Student: The target is ParE, a plasmid stabilization system protein from Cruoricaptor ignavus. The site is a mostly helical surface, with a little strand and loop, and the binder is an antibody Fv.

Target sequence: MDFSWKSIIRPSAYLDIEEAADYYFAIEPKLARRFIISFHKTVEKILVNPLGYEIKFSGKIRTVLVKNFPYKIYFVVMDETVVILAVLHAKSLREKRFLDL

Starting design: VH: EVQLQQSGPELVKPGASVKMSCKASGYTFTSLYIHWNKQSHGKSLEWIGYIGSNPSNIGYNHKFKGKATLTVDKSSSTAYMDVRTLTSEDSAVYYCGRQVGTTIRYWGQGTTLTVSS VL: DVLMTQTPLSLPVSLGDQASISCRSSQTSPYDLIFLFFEWYLQKPGQSPKLLIYKASKRASGVPDRFSGSGSGTDFTLKISRVEAEDLGVYYCFQSFYEPSTFGGGTKLEIK

Structure prediction before any mutation:
Amino acid sequence: MDFSWKSIIRPSAYLDIEEAADYYFAIEPKLARRFIISFHKTVEKILVNPLGYEIKFSGKIRTVLVKNFPYKIYFVVMDETVVILAVLHAKSLREKRFLDL
Amino acid sequence: EVQLQQSGPELVKPGASVKMSCKASGYTFTSLYIHWNKQSHGKSLEWIGYIGSNPSNIGYNHKFKGKATLTVDKSSSTAYMDVRTLTSEDSAVYYCGRQVGTTIRYWGQGTTLTVSS
Amino acid sequence: DVLMTQTPLSLPVSLGDQASISCRSSQTSPYDLIFLFFEWYLQKPGQSPKLLIYKASKRASGVPDRFSGSGSGTDFTLKISRVEAEDLGVYYCFQSFYEPSTFGGGTKLEIK
């Protein structure tokens, strides 16, 4: 069995990334690129050992901060795939939807 | 209504420098980015750089670094571009544009620069 | 630098025709997100460029719905369902994700 982790980004998480990129572009154009690159690098780090991240919500959802940015990646591990559910500012109240345990 | 009024046409000799202006009206000149673009006759647009109302927020196309200098006077809501060591290759129409969101939403009328010996 | 390659360079049409203009970037971003910073501009003769489409597919305010944009990754398309005289001019694609921001070479939409 060939073993490697893969990632899938849900449509809602793509919208989160778009919102963050718009926000950073409005502050300074080059920050949007930096955010997306840091997001990518953080996902690559998740894929090394996704089960090594603590479950925080709903018995299955794990989080990690985007390197150098105040954003969290919310993900689950299913089969051999990391499913990215959301990308929210660390102070966002929208993560409360994951508290429904 | 946002308007960008650029300074008038310039006819200059090679080796000189020119400073052109872009005055914004219709909104407060705060938290704004002005982009500069060059269009040589019959050619495509070329992005020069941007400057924010906080002038430490500045970026240049590497092709224009050292050639063009962007500044801003917040009190007069005016952005400036200084182009130095002029050659005939600098002859072009230069546009300023105001960034809204991710786009260059509003464009000035252009400043025509002619460098002639 | 990201090269934006537009085709065709010239697009002769009859009024009422459908028109299609392509733009290809020489690279994309992680997760194919360059479309978020991809625009189409129209420059009519003697005028400044004007924003037509942003985020690859969204029409700017006041742009007629006969204009549509699409694309992702490196391949982007602008379509005009029924060309009108006011649509004539040079169309430029533009990306602002990578620095320097870069324009395509332009596509001239012209009669016949």

How should I read the comparisons?

Tutor: All structures and binding outcomes here are computed, with no affinity measurements behind them. Each variant is compared with the reference, the best design so far. H: and L: mark the antibody's heavy and light chains, and unprefixed residues are ParE's. Numbering is sequential along each chain.

Student: What does L:Phe37Asn do in CDR-L1?

Tutor: It is predicted to diminish binding. The phenylalanine rests against ParE's Phe25, Ala32 and Ile36, and a small polar amide probably suits that greasy patch poorly. The variant cannot be placed reliably, so its contacts are unknown. The starting design remains the reference.

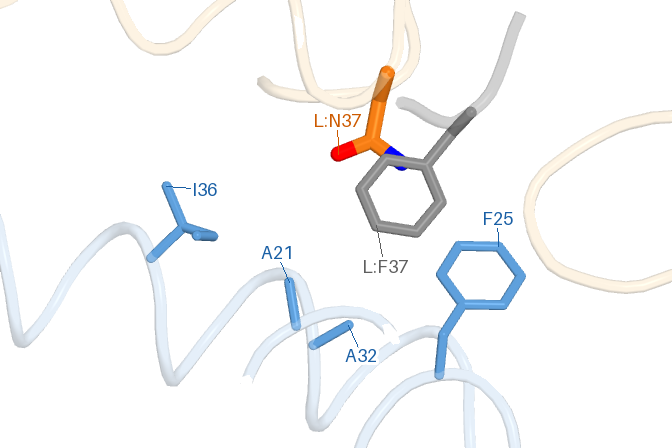
L:Phe37Asn, with the old side chain gray, the new one orange, and target residues Ala21, Phe25, Ala32 and Ile36 blue. These views use one predicted model apiece and draw its polar contacts as dashes; a bond that most other predictions lack is treated as absent in the text.

Student: And H:Gly101Lys, in CDR-H3?

Tutor: This edit is predicted to boost binding, and the variant becomes the reference. Glycine only grazes Phe25, while lysine brushes Phe25 and Ala26. Such faint contacts do not explain the gain.

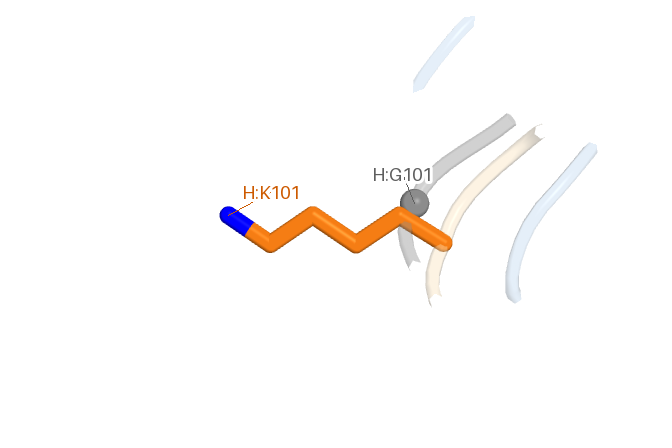
H:Gly101Lys, with no target residue near enough to draw.

Student: What about L:Lys55Tyr in CDR-L2?

Tutor: Predicted binding diminishes sharply, so the lysine stays. It forms salt bridges with Glu18 and Asp22, acidic residues about a helical turn apart. The variant has no dependable pose, but a neutral ring cannot supply that charge pairing, which is the likely cost.

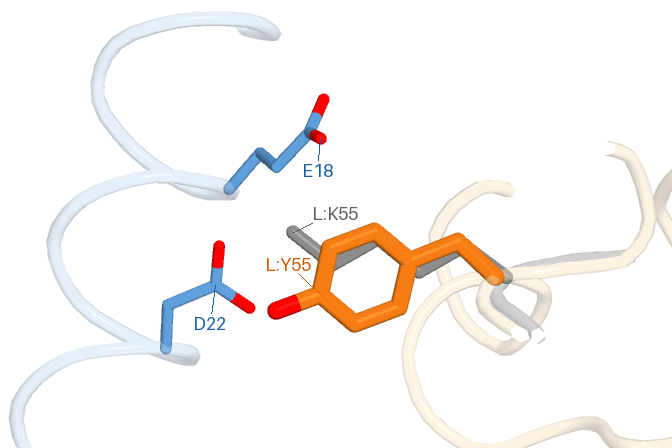
L:Lys55Tyr beside target Glu18 and Asp22, with the variant laid onto the earlier design's pose.

Student: How does H:Tyr50Val fare in CDR-H2?

Tutor: It is predicted to diminish binding greatly and is dropped. In the reference, the tyrosine hydrogen-bonds to Glu28 and lies against Glu28 and Pro29. Valine's shorter reach and lack of a polar group could both matter, though no trustworthy model of this complex emerges.

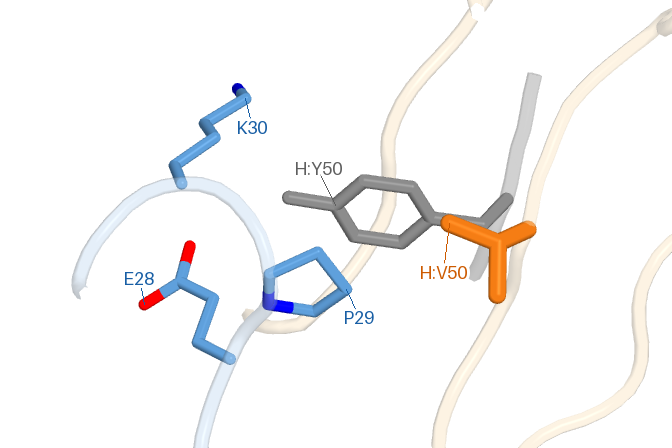
H:Tyr50Val with target Glu28, Pro29 and Lys30.

Student: And H:Tyr50Asp at the same position?

Tutor: Binding is predicted to diminish, though less than with valine, and tyrosine is retained. Aspartate loses the Glu28 contacts and only skims Pro29. Elsewhere, H:Tyr33 lets go of Ile27, and L:Tyr31 loses its hydrogen bond to His40. A short acidic side chain is plausibly a poor neighbour for the acidic Glu28.

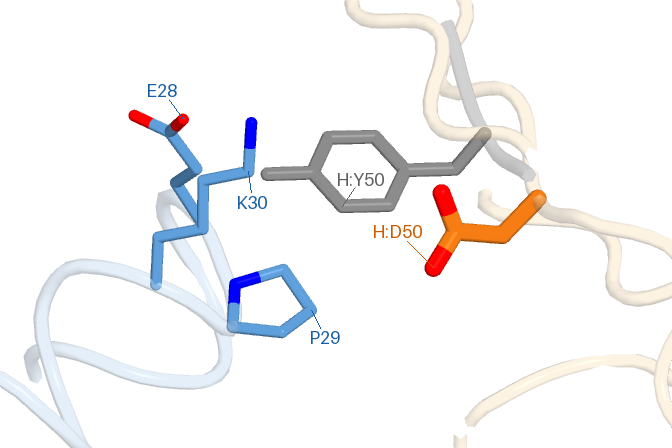
H:Tyr50Asp near target Glu28, Pro29 and Lys30.

Student: What comes of L:Leu33Trp in CDR-L1?

Tutor: Predicted binding is about unchanged, so the reference keeps leucine. Leucine touches Tyr14 and Ile36; tryptophan also reaches Ile17 and His40, hydrogen-bonding to the latter. L:Tyr31 gains contacts with Lys41 and Glu44, but L:Pro30 leaves His40 and H:Ile58 loses its backbone hydrogen bond to Lys30. The gains and losses may cancel.

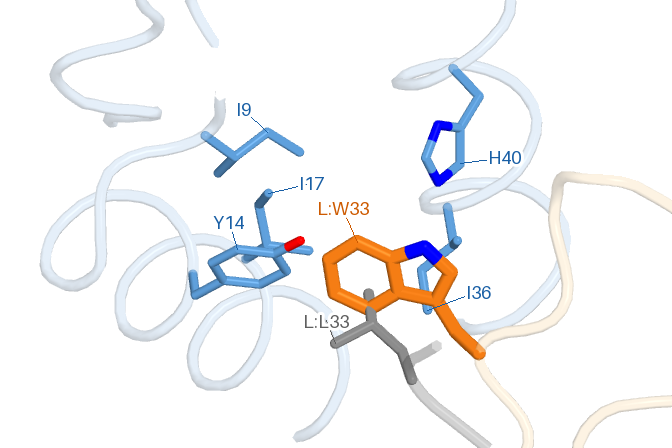
L:Leu33Trp among target Ile9, Tyr14, Ile17, Ile36 and His40.

Student: What does H:Gln99Ala do in CDR-H3?

Tutor: It is predicted to diminish binding severely and is not kept. Glutamine sits against Phe25 and hydrogen-bonds to its backbone, whereas alanine makes no lasting contact. L:Phe37 also comes away from Phe25, and L:Leu33 from Ile36. That suggests the glutamine helps seat the light chain's hydrophobic residues too.

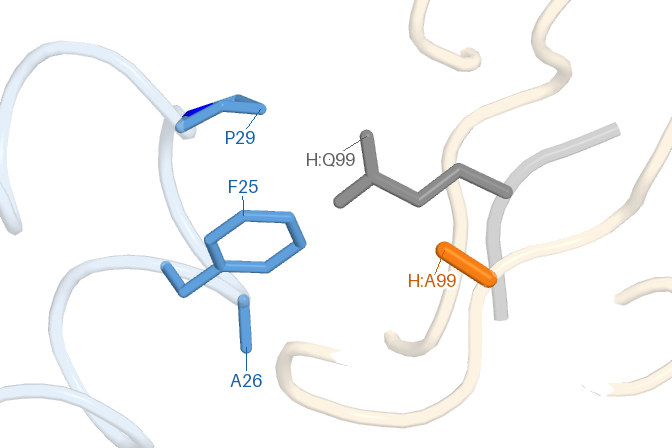
H:Gln99Ala beside target Phe25, Ala26 and Pro29.

Student: Back in CDR-H2, what about H:Tyr50Phe?

Tutor: Modelled binding diminishes greatly, and tyrosine stays. Only the hydroxyl is removed, yet the variant finds no convincing pose. This points to the hydrogen bond with Glu28, since the ring that meets Pro29 is still available. Both nonpolar replacements fare worse than aspartate, so polarity may count for more here than bulk.

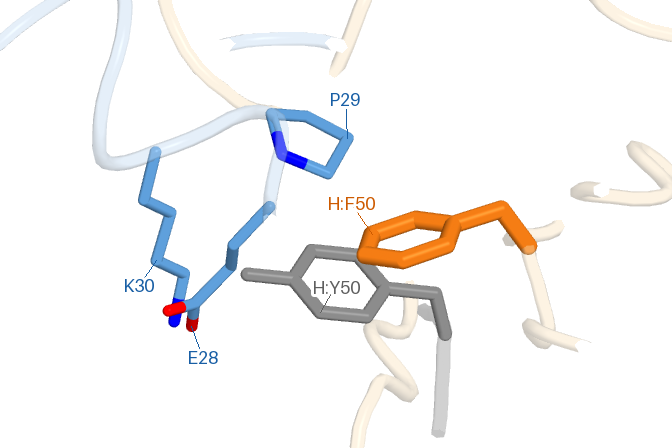
H:Tyr50Phe alongside target Glu28, Pro29 and Lys30.

Student: How does L:Tyr31Ile compare, in CDR-L1?

Tutor: It leaves predicted binding much the same, and the reference stands. Tyrosine contacts Ile9, Tyr14, Phe39 and His40, with a hydrogen bond to His40. Isoleucine retains only Ile9 and Phe39. Covering those hydrophobic residues appears to be enough, so this tyrosine's hydrogen bond looks dispensable.

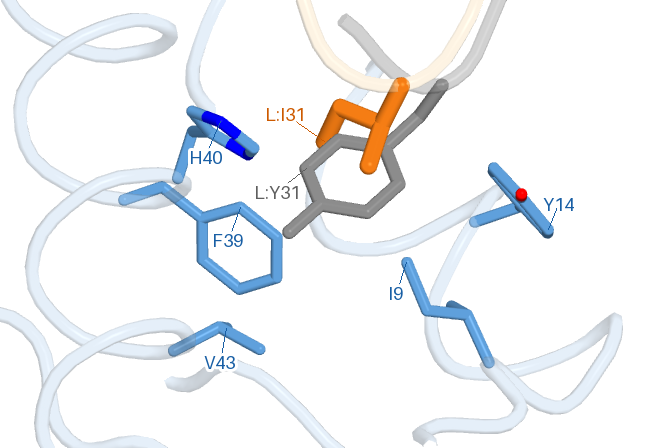
L:Tyr31Ile with target Ile9, Tyr14, Phe39, His40 and Val43.

Student: And H:Ile58Leu in CDR-H2?

Tutor: No real change in binding is predicted, so isoleucine remains. Either residue hydrogen-bonds to Lys30 through its backbone, which probably explains why a similar side chain serves equally well. H:Thr102 gains contact with Asp22, without evident benefit.

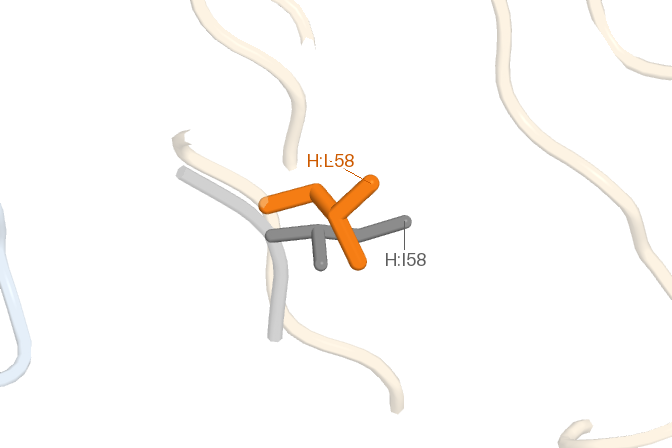
H:Ile58Leu, with no target residue within drawing distance.

Student: What happens with H:Tyr33Ile in CDR-H1?

Tutor: It is predicted to boost binding and joins H:Gly101Lys in the reference. Tyrosine lies along Ile27, Glu28 and Pro29 and hydrogen-bonds to the Ile27 backbone, while isoleucine merely grazes Ala26, Ile27 and Pro29. However, H:Asn57 now bonds to that backbone, and H:Thr102 meets Asp22. The smaller side chain may let neighbouring loops settle more favourably.

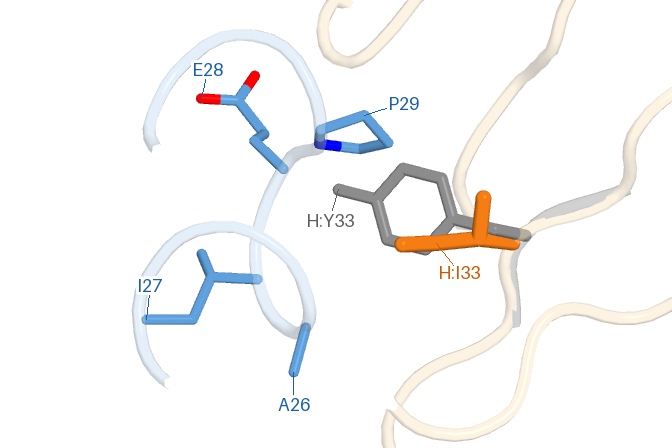
H:Tyr33Ile near target Ala26, Ile27, Glu28 and Pro29.

Student: What about L:Leu33Phe in CDR-L1?

Tutor: Computed binding holds about level, and the edit is not carried forward. Phenylalanine keeps leucine's contacts with Tyr14 and Ile36 and adds Ile17. Together with the tryptophan variant, this suggests the patch accepts larger hydrophobic residues without rewarding them.

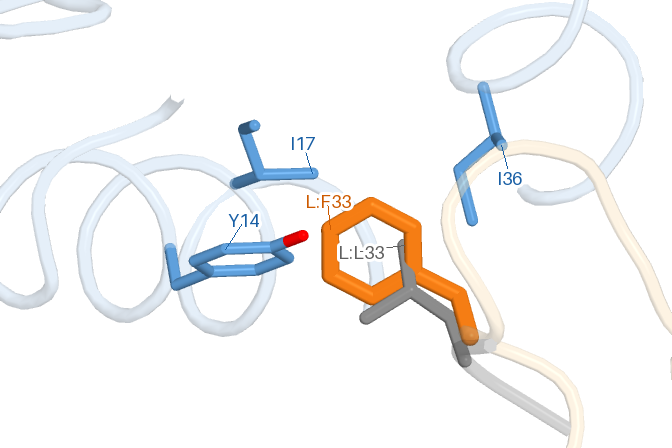
L:Leu33Phe beside target Tyr14, Ile17 and Ile36.

Student: And H:Gln99Trp in CDR-H3?

Tutor: That edit is predicted to diminish binding, so glutamine stays. Tryptophan still leans on Phe25 but lacks the hydrogen bond to its backbone. Among other shifts, L:Phe37 gains Ile36, while L:Ser96 loses Phe25 and H:Thr102 loses Asp22. Considering alanine as well, packing seems to do only part of glutamine's job, with its hydrogen bond supplying the rest.

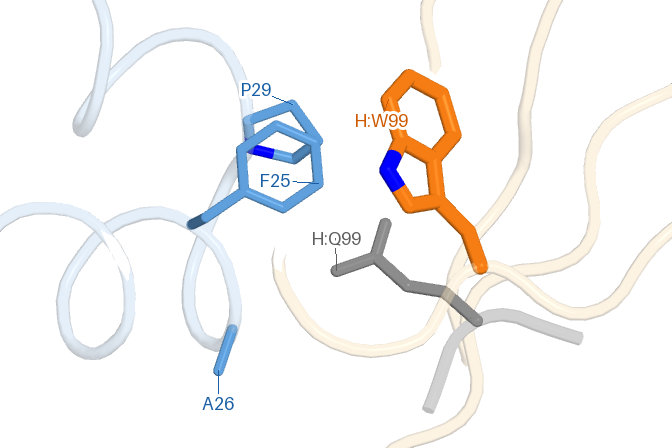
H:Gln99Trp with target Phe25, Ala26 and Pro29.

Student: What does L:Phe35Pro do in CDR-L1?

Tutor: A boost in binding is predicted, making this variant the reference. Neither residue touches ParE steadily, but the neighbours change. The L:Asp32 backbone now hydrogen-bonds to Tyr14, L:Leu36 meets Tyr14, and L:Leu33 reaches Ile17. Meanwhile, L:Phe37 loses Ala32 and L:Phe97 loses Arg33. Proline restricts the backbone, so it may favour a loop shape that fits this helix.

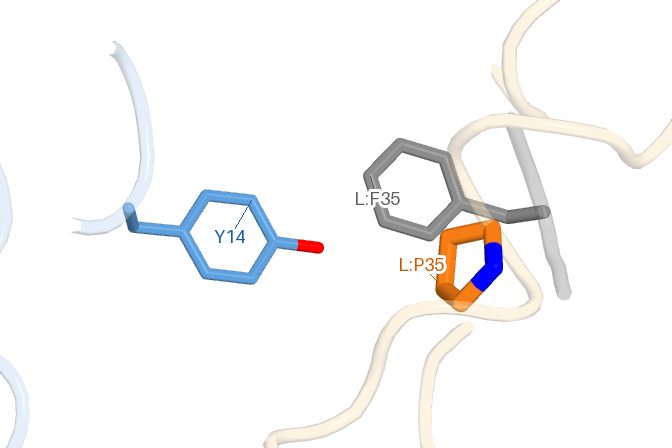
L:Phe35Pro near target Tyr14.

Student: How does L:Lys58Arg fare in CDR-L2?

Tutor: Binding is predicted to stay about the same, and lysine is retained. It scarcely reaches Glu18, whereas arginine forms a salt bridge there, though L:Leu33 loses Ile17. Since L:Lys55 already pairs with Glu18, another positive partner may add little.

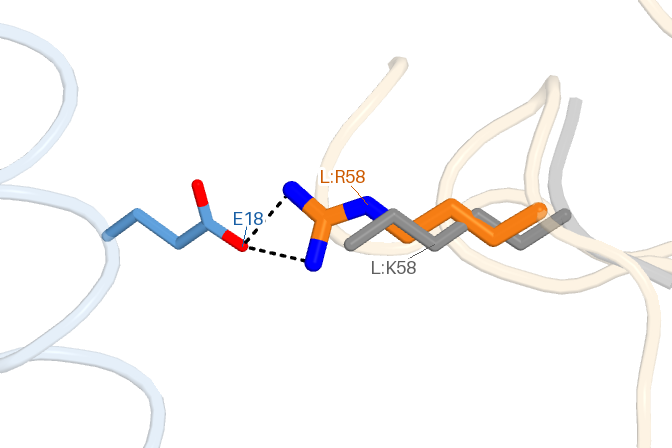
L:Lys58Arg beside target Glu18.

Student: What about H:Asn57Ala in CDR-H2?

Tutor: The predicted effect on binding is roughly neutral, leaving the reference as it is. Alanine keeps asparagine's contact with Glu28 but loses the hydrogen bond to the Ile27 backbone. Lys30 trades its salt bridge with L:Glu99 for a bond to the H:Ile58 backbone. This part of the interface seems able to rearrange at little cost.

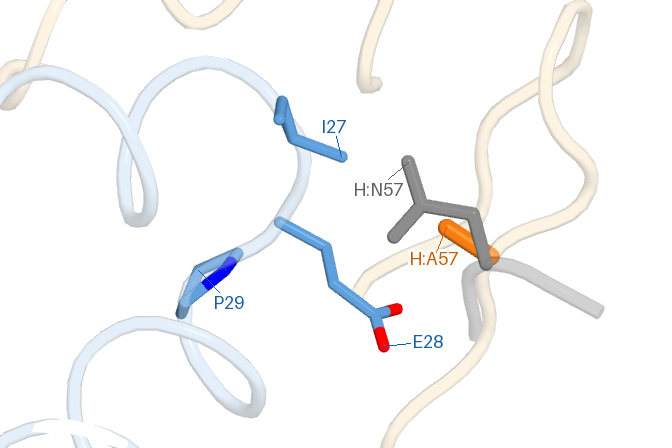
H:Asn57Ala with target Ile27, Glu28 and Pro29.

Student: And L:Asp32Glu in CDR-L1?

Tutor: It is predicted to diminish binding and is set aside. Aspartate's backbone hydrogen-bonds to Tyr14, but glutamate instead lies against Ile9. L:Tyr31 loses Ile9 and picks up Ile37, while L:Pro30 leaves His40. The charge is unchanged, so the extra length probably disturbs how the loop sits.

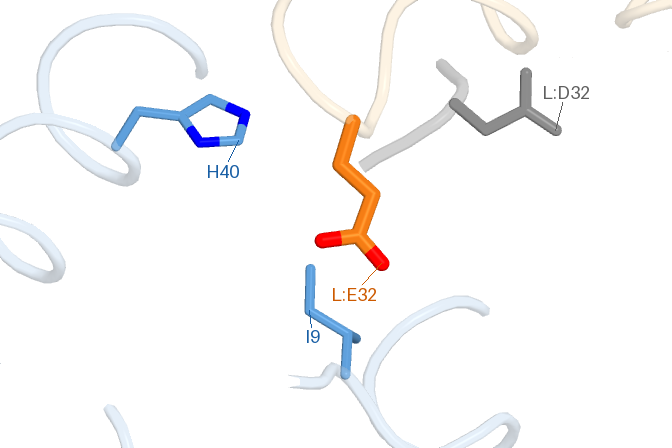
L:Asp32Glu near target Ile9 and His40.

Student: What comes of L:Tyr31Lys in the same loop?

Tutor: Predicted binding diminishes steeply, so tyrosine remains. In this reference it nestles among Ile9, Phe39, His40 and Val43 and hydrogen-bonds to His40. Lysine holds no stable contact, and a new salt bridge between L:Lys58 and Glu18 does not compensate. Because isoleucine is tolerated here, the likely problem is bringing a charge to a hydrophobic patch.

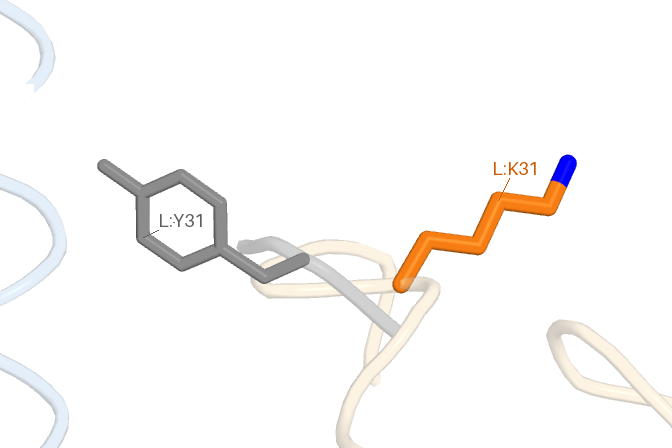
L:Tyr31Lys, with the old binder laid onto the new pose and no target residue close enough to draw.

Student: Which design is best overall?

Tutor: The one carrying H:Gly101Lys, H:Tyr33Ile and L:Phe35Pro. Together these edits are predicted to boost binding greatly over the start, and the interface is modelled with confidence.

Final design: VH: EVQLQQSGPELVKPGASVKMSCKASGYTFTSLIIHWNKQSHGKSLEWIGYIGSNPSNIGYNHKFKGKATLTVDKSSSTAYMDVRTLTSEDSAVYYCGRQVKTTIRYWGQGTTLTVSS VL: DVLMTQTPLSLPVSLGDQASISCRSSQTSPYDLIPLFFEWYLQKPGQSPKLLIYKASKRASGVPDRFSGSGSGTDFTLKISRVEAEDLGVYYCFQSFYEPSTFGGGTKLEIK

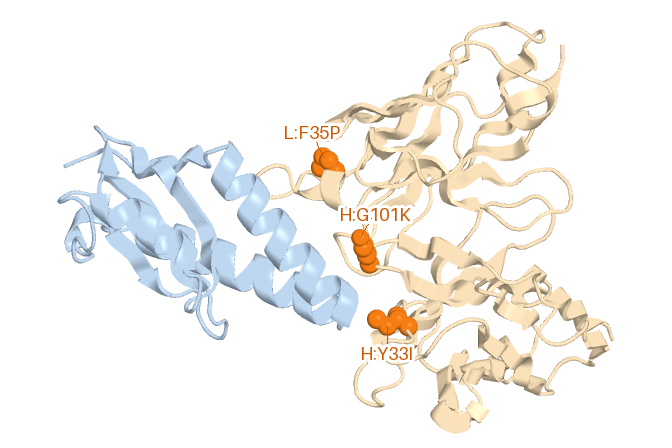
The whole final complex, with the target pale blue, the binder pale orange and side chains that differ from the start as orange spheres.

Student: So what does this target want from a binder?

Tutor: The predictions favour hydrophobic side chains from CDR-L1 across ParE's nonpolar surface. That means tyrosine or isoleucine at L:31 against Ile9 and Phe39, leucine or a larger aromatic at L:33 against Tyr14 and Ile36, and L:Phe37 against Phe25.

They also favour specific polar partners: L:Lys55 for Glu18 and Asp22, H:Gln99 for the Phe25 backbone, and the short L:Asp32, whose backbone meets Tyr14. H:Tyr50, beside Pro29, appears to need its hydroxyl, although its bond to Glu28 is absent from the final model.

The predicted gains come from residues that themselves make little or no contact: lysine at H:101, isoleucine at H:33 and proline at L:35. Extra contacts at L:33 or L:58 bring no clear advantage. The edits to avoid are those that put a charge like lysine's at L:31 or a small polar group at L:37, lengthen L:Asp32, remove the charge of L:Lys55, or replace H:Tyr50 or H:Gln99.